Interviewer: How does a binder grip a surface where acidic side chains, which favor water, sit among greasy ones that favor burial? That is the problem at this helix and neighboring loop of a bacterial 2Fe-2S ferredoxin-type domain-containing protein. The binder is a nanobody.

The target sequence is: MAVLHVTDRDGRNHTLEGAEGWRVMEILRDHGVGVEGICGGACDCATCHVIVAPDWAGRLHPAREDELLKLDELPAIEATSRLSCQILWEEALDGLTLTLAEVN

The starting nanobody sequence is: ELQLVESGGGLVQAGGSLTVSCAASGRTIDNYHMGWSRQAPGKERELVAGIGFLRSTHYADSVKGRFTISRDNAKNTLYLQMNSLKPEDTAMYYCAALDWRVAGAGRLERYQYWGQGTQVTVSG

The two are predicted to dock like this:
Amino acid sequence: MAVLHVTDRDGRNHTLEGAEGWRVMEILRDHGVGVEGICGGACDCATCHVIVAPDWAGRLHPAREDELLKLDELPAIEATSRLSCQILWEEALDGLTLTLAEVN
Amino acid sequence: ELQLVESGGGLVQAGGSLTVSCAASGRTIDNYHMGWSRQAPGKERELVAGIGFLRSTHYADSVKGRFTISRDNAKNTLYLQMNSLKPEDTAMYYCAALDWRVAGAGRLERYQYWGQGTQVTVSG
Repeated sequence: MAVLHVTDRDGRNHTLEGAEGWRVMEILRDHGVGVEGICGGACDCATCHVIVAPDWAGRLHPAREDELLKLDELPAIEATSRLSCQILWEEALDGLTLTLAEVN
Repeated sequence: ELQLVESGGGLVQAGGSLTVSCAASGRTIDNYHMGWSRQAPGKERELVAGIGFLRSTHYADSVKGRFTISRDNAKNTLYLQMNSLKPEDTAMYYCAALDWRVAGAGRLERYQYWGQGTQVTVSG
């Protein structure tokens, strides 16, 4: 069973089962972990901001320009920041590790 | 402390091109959102172009397709290439920086560090 590892904004660790073809944001929302689903998958929602573990960042499809534009508007960005609504879950991502970013 | 110094302004004919530069010192620009603003006499300062910490770019509608912002972190320098210049582009052009941790890279009022400006005058 492919799983996603998440550290939430309180520092608590979660291991969440992925569903093939779901966006990572939908996996987080389905498990009630820090994402309220406000943006519906558009690149305009700070609540989708996650920081991908360095070992995993290069394994994801590169962020598109519209994602980068949104990320550069957010607080607390990091070099491996992504929007979880733009990451499609697949079994090959078993063990994907990320941290929820501050939404300030 | 990050310091910004613009250069490259001058007089240019309408339809012409000009590149302005912003040399940074005191700190590297690696961890900053960078931008160019301009202010014409009697007008409010406006953000004309920005380039983010993650290298996204954005432009004011009035300059889109004519201006190109770029950053060279190794040379600690920000550039603005201005093509197809119009008389209404005449303004003082300012380099600006915002710490990457601070929200609002597209909002002029958020920028924390400013240069002295370089004058661009488009005649013709």

Designer: Every structure and binding effect here is inferred by computation, and none is measured. Numbering runs sequentially along each chain, with no antibody scheme. Each mutant is compared with the template, meaning the best design so far.

Interviewer: In the binder's CDR3 loop, R101 makes a backbone-to-backbone hydrogen bond with target A76. Would R to S at position 101 leave it binding any differently?

Designer: Yes, far more weakly, by prediction. No reliable bound arrangement emerges. Serine has the same backbone groups, so arginine's length or positive charge probably matters near this acidic surface.

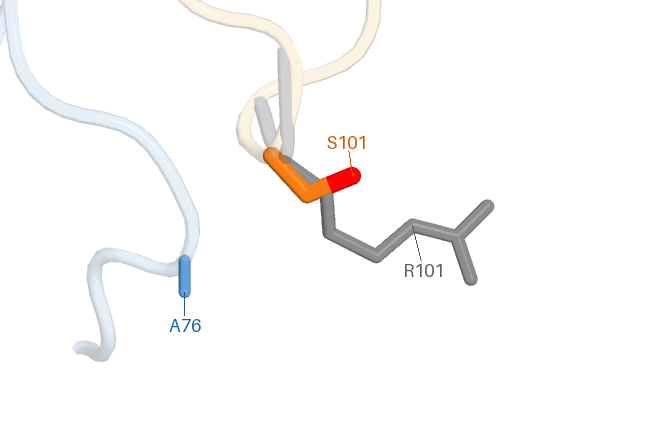
R to S at position 101, overlaid on the template's pose near target A76, with the old side chain gray, the new one orange and target residues blue. These views use one predicted model apiece and draw its polar contacts as dashes; a bond that most other predictions lack is treated as absent in the text.

Interviewer: H33, in CDR1, rests against target D72. Is H to Y at position 33 enhancing, neutral or detrimental for affinity?

Designer: Strongly detrimental, as computed, and the binder cannot be placed with confidence. Tyrosine's larger ring may not fit where histidine does.

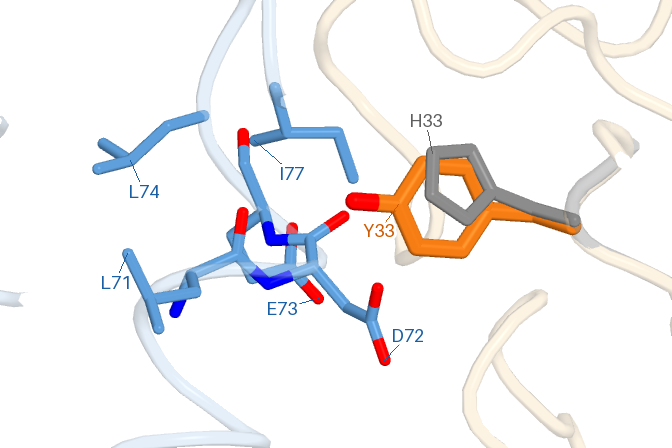
H to Y at position 33, overlaid on the template's pose beside target L71, D72, E73, L74 and I77.

Interviewer: S56, in CDR2, touches target L68 and L69 and hydrogen-bonds to D72 through both backbone and side chain. With S to G at position 56, does the binder become less sticky?

Designer: Yes, it is predicted to be much less sticky, with no dependable pose. Glycine removes the hydroxyl and the packing surface together, and may also loosen the loop.

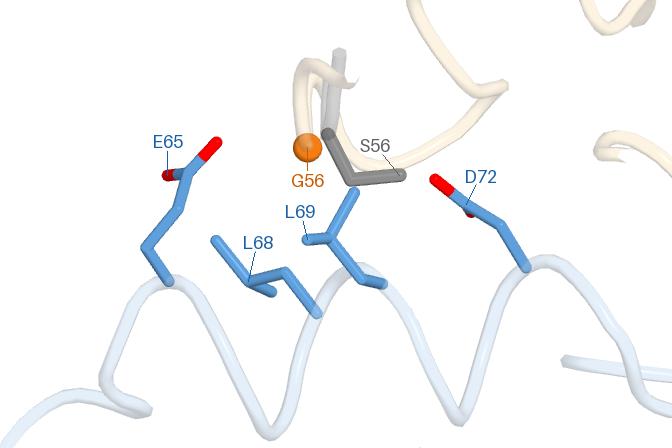
S to G at position 56, with target E65, L68, L69 and D72.

Interviewer: The backbone of G104, in CDR3, hydrogen-bonds to that of target E73. Would G to A at position 104 change binding?

Designer: Yes, expected binding is far weaker, and the bound geometry is uncertain. Even a methyl group may crowd this close approach, or the loop may need a bend that glycine makes easily.

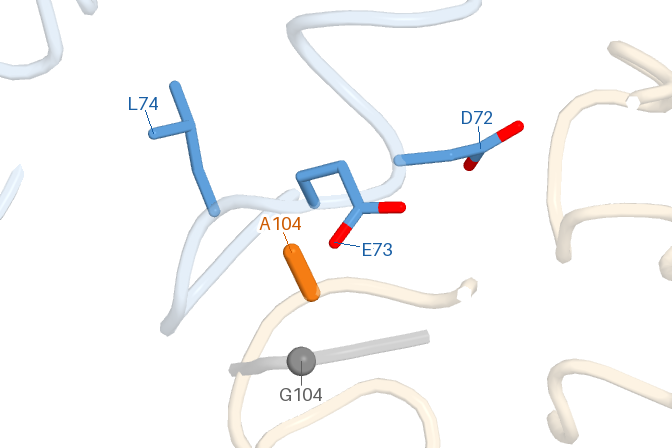
G to A at position 104, overlaid on the template's pose near target D72, E73 and L74.

Interviewer: Return to binder R101 and its backbone bond with target A76. How would you classify R to K at position 101?

Designer: Enhancing, in the prediction, so this mutant becomes the template. Lysine keeps the bond to target A76 and the positive charge. Its slimmer tip may fit more easily, though the unchanged contact does not explain the gain.

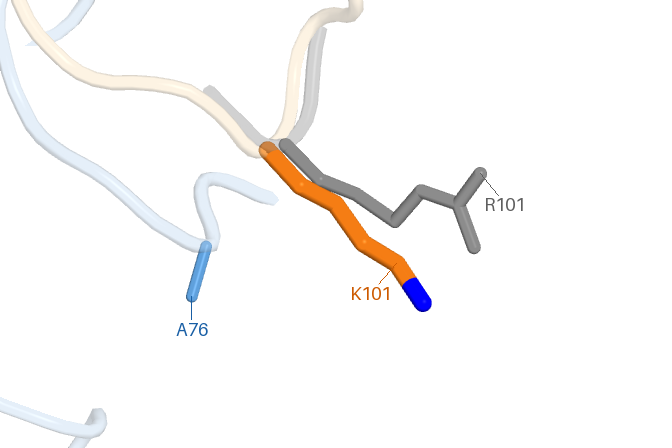
R to K at position 101, with target A76.

Interviewer: Binder S56 lies against target L68 and L69 and offers its hydroxyl to D72. Does S to M at position 56 make the binder less sticky?

Designer: Yes, far less by computation, leaving no trustworthy pose. Methionine might seem suited to those leucines, but it lacks the hydroxyl and is probably too long for the space.

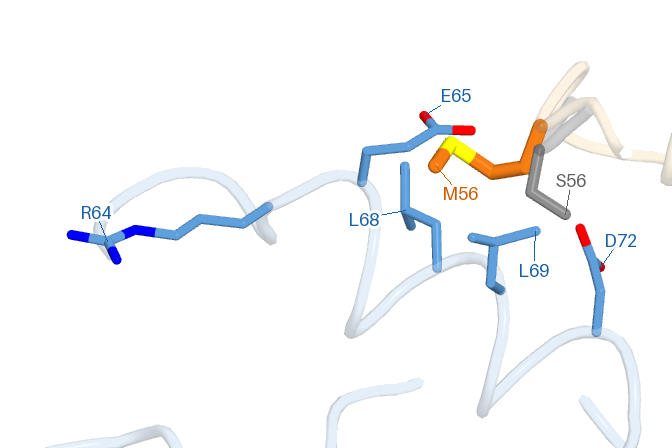
S to M at position 56, overlaid on the template's pose beside target R64, E65, L68, L69 and D72.

Interviewer: The template's K101 pairs its backbone with target A76. Would K to F at position 101 alter binding?

Designer: Yes, predicted binding is much weaker, and no convincing complex forms. With serine also faring badly, the likely preference is for a long, flexible, positive side chain, which bulk alone cannot replace.

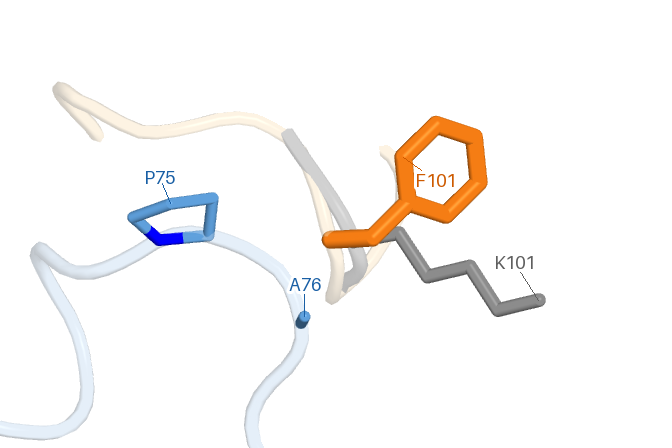
K to F at position 101, overlaid on the template's pose near target P75 and A76.

Interviewer: Binder G104 meets the backbone of target E73, an acidic residue. Is G to K at position 104 enhancing, neutral or detrimental?

Designer: Severely detrimental to modelled affinity, with the binder's placement unresolved. Any charge attraction seems outweighed by the cost of a side chain here, consistent with the alanine mutant.

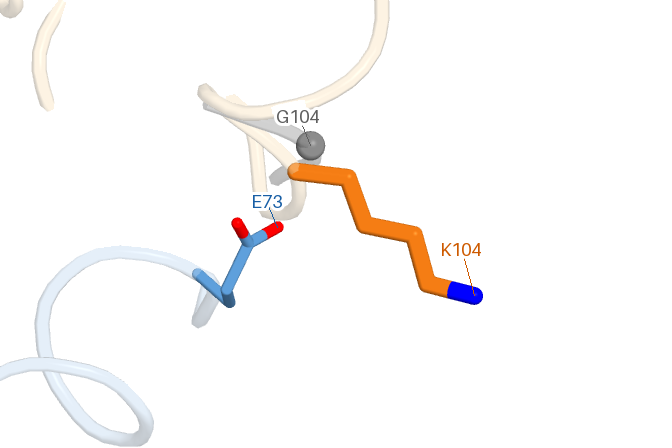
G to K at position 104, overlaid on the template's pose beside target E73.

Interviewer: F53, in CDR2, lies across target I77, E78 and A79, while its backbone bonds to D72. With F to W at position 53, is the binder less sticky?

Designer: Yes, it is expected to be far less sticky. There is no reliable pose to inspect, but tryptophan's fused rings may overfill a space that suits phenylalanine.

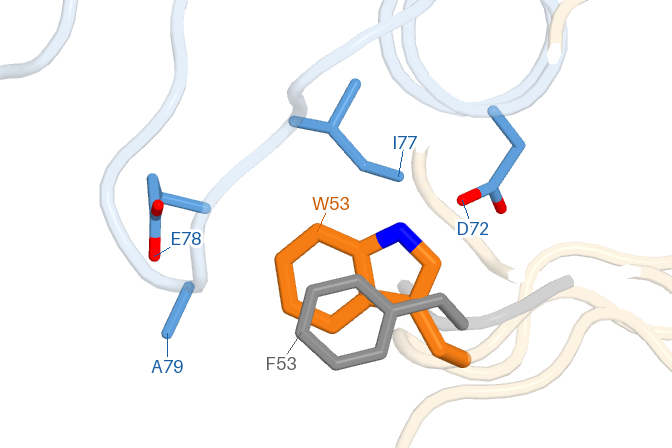
F to W at position 53, overlaid on the template's pose near target D72, I77, E78 and A79.

Interviewer: In the template, W100 of CDR3 presses against target I77 and hydrogen-bonds to its backbone. Would W to Y at position 100 make any difference?

Designer: Yes, predicted binding is far stronger, and the substitution joins K101 in the template. Tyrosine keeps the packing against target I77 without the hydrogen bond, while binder K101 gains a salt bridge to target E78. The smaller ring plausibly lets the loop settle so that those charges meet.

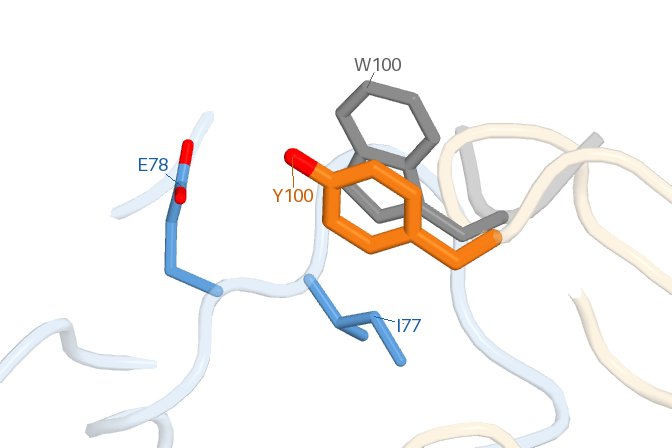
W to Y at position 100, with target I77 and E78.

Interviewer: Binder G104 still has its backbone bond with target E73. How does G to Y at position 104 classify?

Designer: As strongly detrimental, by prediction. Tyrosine touches target D72, but the bond to E73 disappears. Binder A105 also loses its bond to target E73, binder H33 its bond to the backbone of target D72, and binder L54 its contact with target L68. A side chain here seems to displace neighboring parts of the interface.

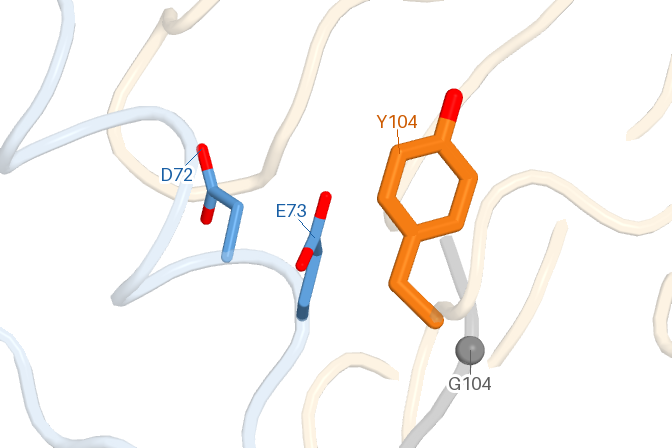
G to Y at position 104, with target D72 and E73.

Interviewer: G106, also in CDR3, hydrogen-bonds through its backbone to target E73. Does G to F at position 106 make the binder less sticky?

Designer: No, it is predicted to become stickier, and F106 is carried forward. The ring lies against target L69 and D72, and binder A105 now touches D72 too. Both binder residues give up their bonds to target E73, so the added packing apparently more than repays that loss.

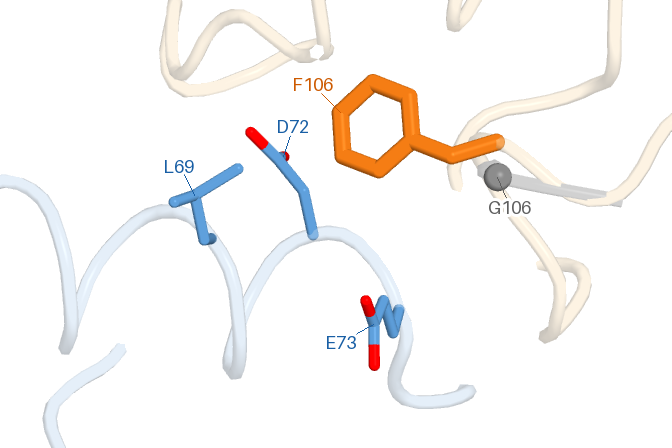
G to F at position 106, with target L69, D72 and E73.

Interviewer: Binder Y100 leans on target I77. Would Y to L at position 100 leave binding any different?

Designer: Yes, weaker in the model. Leucine loses that packing and forms a backbone bond with target A76, which binder K101 gives up. Binder A105 also loses contact with target D72. An aromatic ring may position this loop better than a branched side chain does.

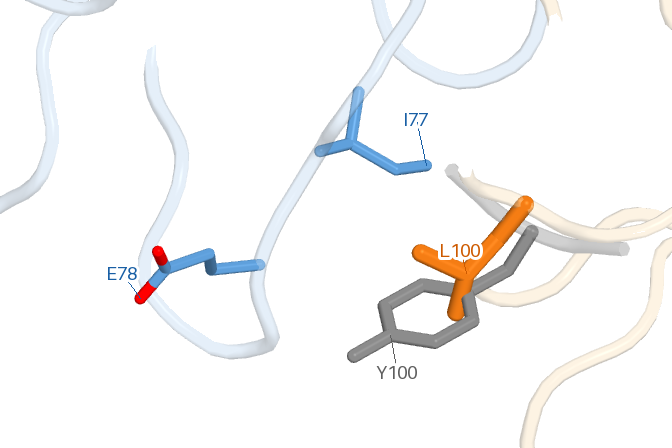
Y to L at position 100, with target I77 and E78.

Interviewer: T57, in CDR2, bonds through its backbone to target E65. Is T to H at position 57 enhancing, neutral or detrimental?

Designer: Neutral for predicted affinity, so the template keeps threonine. Histidine preserves the bond, although binder L54 loses contact with target L68. The side chain probably matters little in this exchange because the backbone makes the contact.

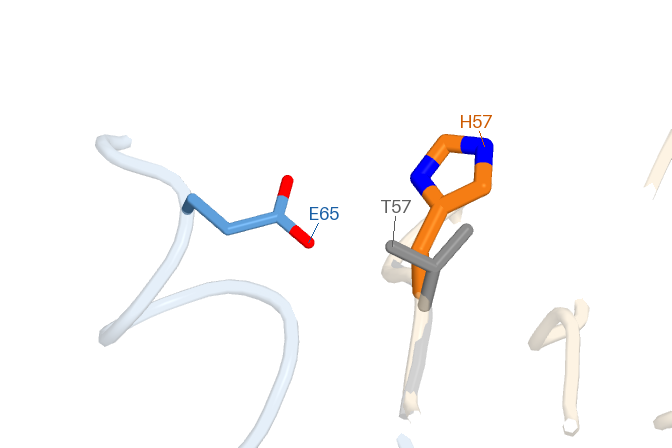
T to H at position 57, with target E65.

Interviewer: L54, in CDR2, nestles among target L68, L71, D72, I77 and A79, with a backbone bond to D72. With L to D at position 54, is the binder less sticky?

Designer: Yes, much less, as computed, and no credible pose remains. Aspartate would put a negative charge in a mostly greasy hollow beside target D72, probably paying for both lost hydration and repulsion.

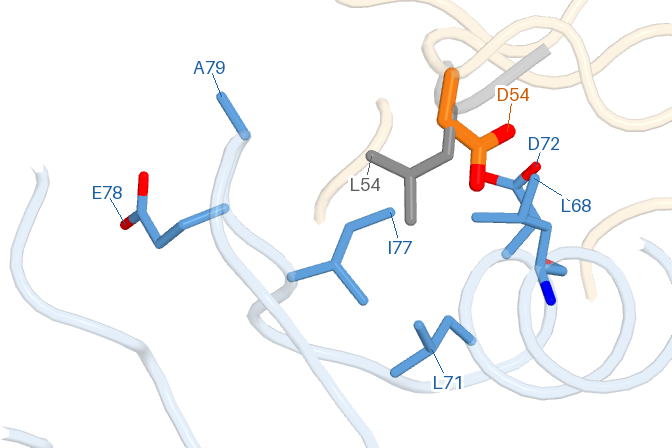
L to D at position 54, overlaid on the template's pose among target L68, L71, D72, I77, E78 and A79.

Interviewer: Binder F53 covers target I77, E78 and A79 and bonds to D72. Would F to V at position 53 change binding?

Designer: Yes, modelled binding is far weaker. Valine keeps the backbone bond and touches target I77, but no longer reaches E78 or A79. Binder L54 loses target A79, binder A105 loses target D72, and the backbone bond with target A76 shifts from binder K101 to Y100, which also packs there. With tryptophan disfavored too, phenylalanine's size seems well matched.

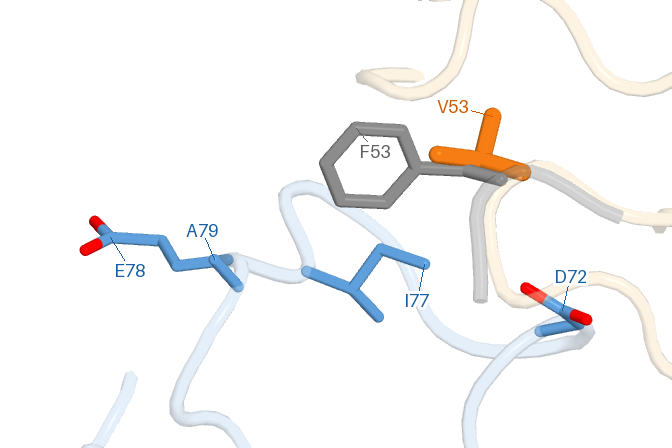
F to V at position 53, with target D72, I77, E78 and A79.

Interviewer: Binder S56 touches target L68 and L69, with its hydroxyl bonded to D72. How would you classify S to A at position 56?

Designer: Detrimental, in the prediction. Alanine retains the packing and the backbone bond to target D72, losing only the side-chain hydrogen bond. That suggests the hydroxyl itself contributes, while the preserved fit may explain a milder setback than with glycine or methionine.

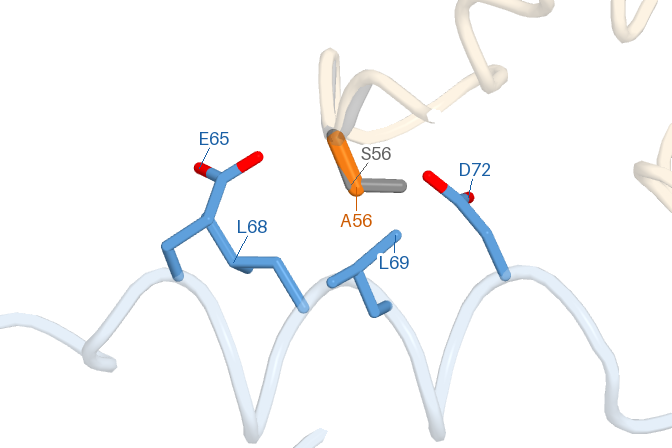
S to A at position 56, with target E65, L68, L69 and D72.

Interviewer: Binder Y100 sits against target I77. Does Y to D at position 100 make the binder less sticky?

Designer: Yes, it is expected to be less sticky. Aspartate only grazes target L74, A76 and I77, while binder L54 loses target A79 and binder A105 loses target D72. As with leucine, the missing ring is a likely cause, and negative charge may be unwelcome near target E78.

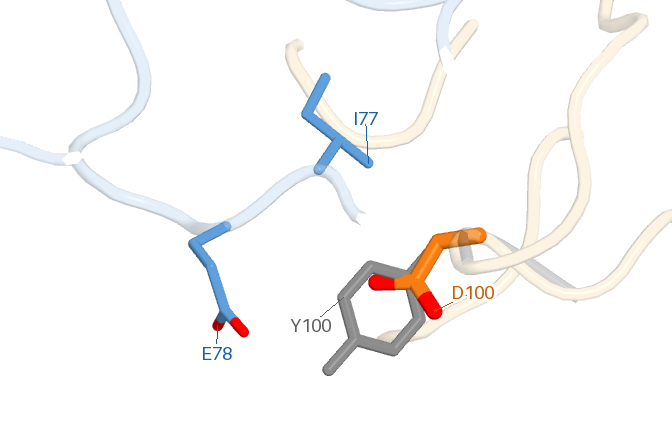
Y to D at position 100, with target I77 and E78.

Interviewer: Which design comes out best overall?

Designer: The one carrying W to Y at position 100, R to K at position 101 and G to F at position 106. It is predicted to bind far better than the start, and its interface is modelled with confidence.

Its sequence is: ELQLVESGGGLVQAGGSLTVSCAASGRTIDNYHMGWSRQAPGKERELVAGIGFLRSTHYADSVKGRFTISRDNAKNTLYLQMNSLKPEDTAMYYCAALDYKVAGAFRLERYQYWGQGTQVTVSG

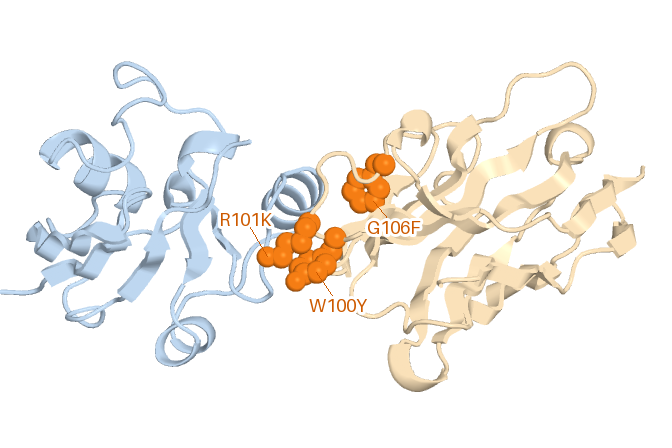
The whole final complex, with the target pale blue, the binder pale orange and side chains that differ from the start as orange spheres.

Interviewer: So what does this target want from a binder?

Designer: The predictions favor closely fitted packing around target D72, with hydrogen bonds satisfying that acid. In the binder's CDR2, that means phenylalanine at 53, leucine at 54 for the greasy hollow, and a small hydroxyl-bearing serine at 56, supported by histidine at 33 in CDR1. Position 57 accepts threonine or histidine.

In CDR3, they favor tyrosine at 100 against target I77, lysine at 101 reaching target E78, glycine at 104 beside the backbone of target E73, and phenylalanine at 106 over target L69 and D72.

They disfavor larger residues at binder positions 33, 53 and 56, trimming the side chains at 53 or 56, negative charge at 54 or 100, leucine or the bulkier tryptophan at 100, losing the positive charge at 101, and every side chain tried at 104.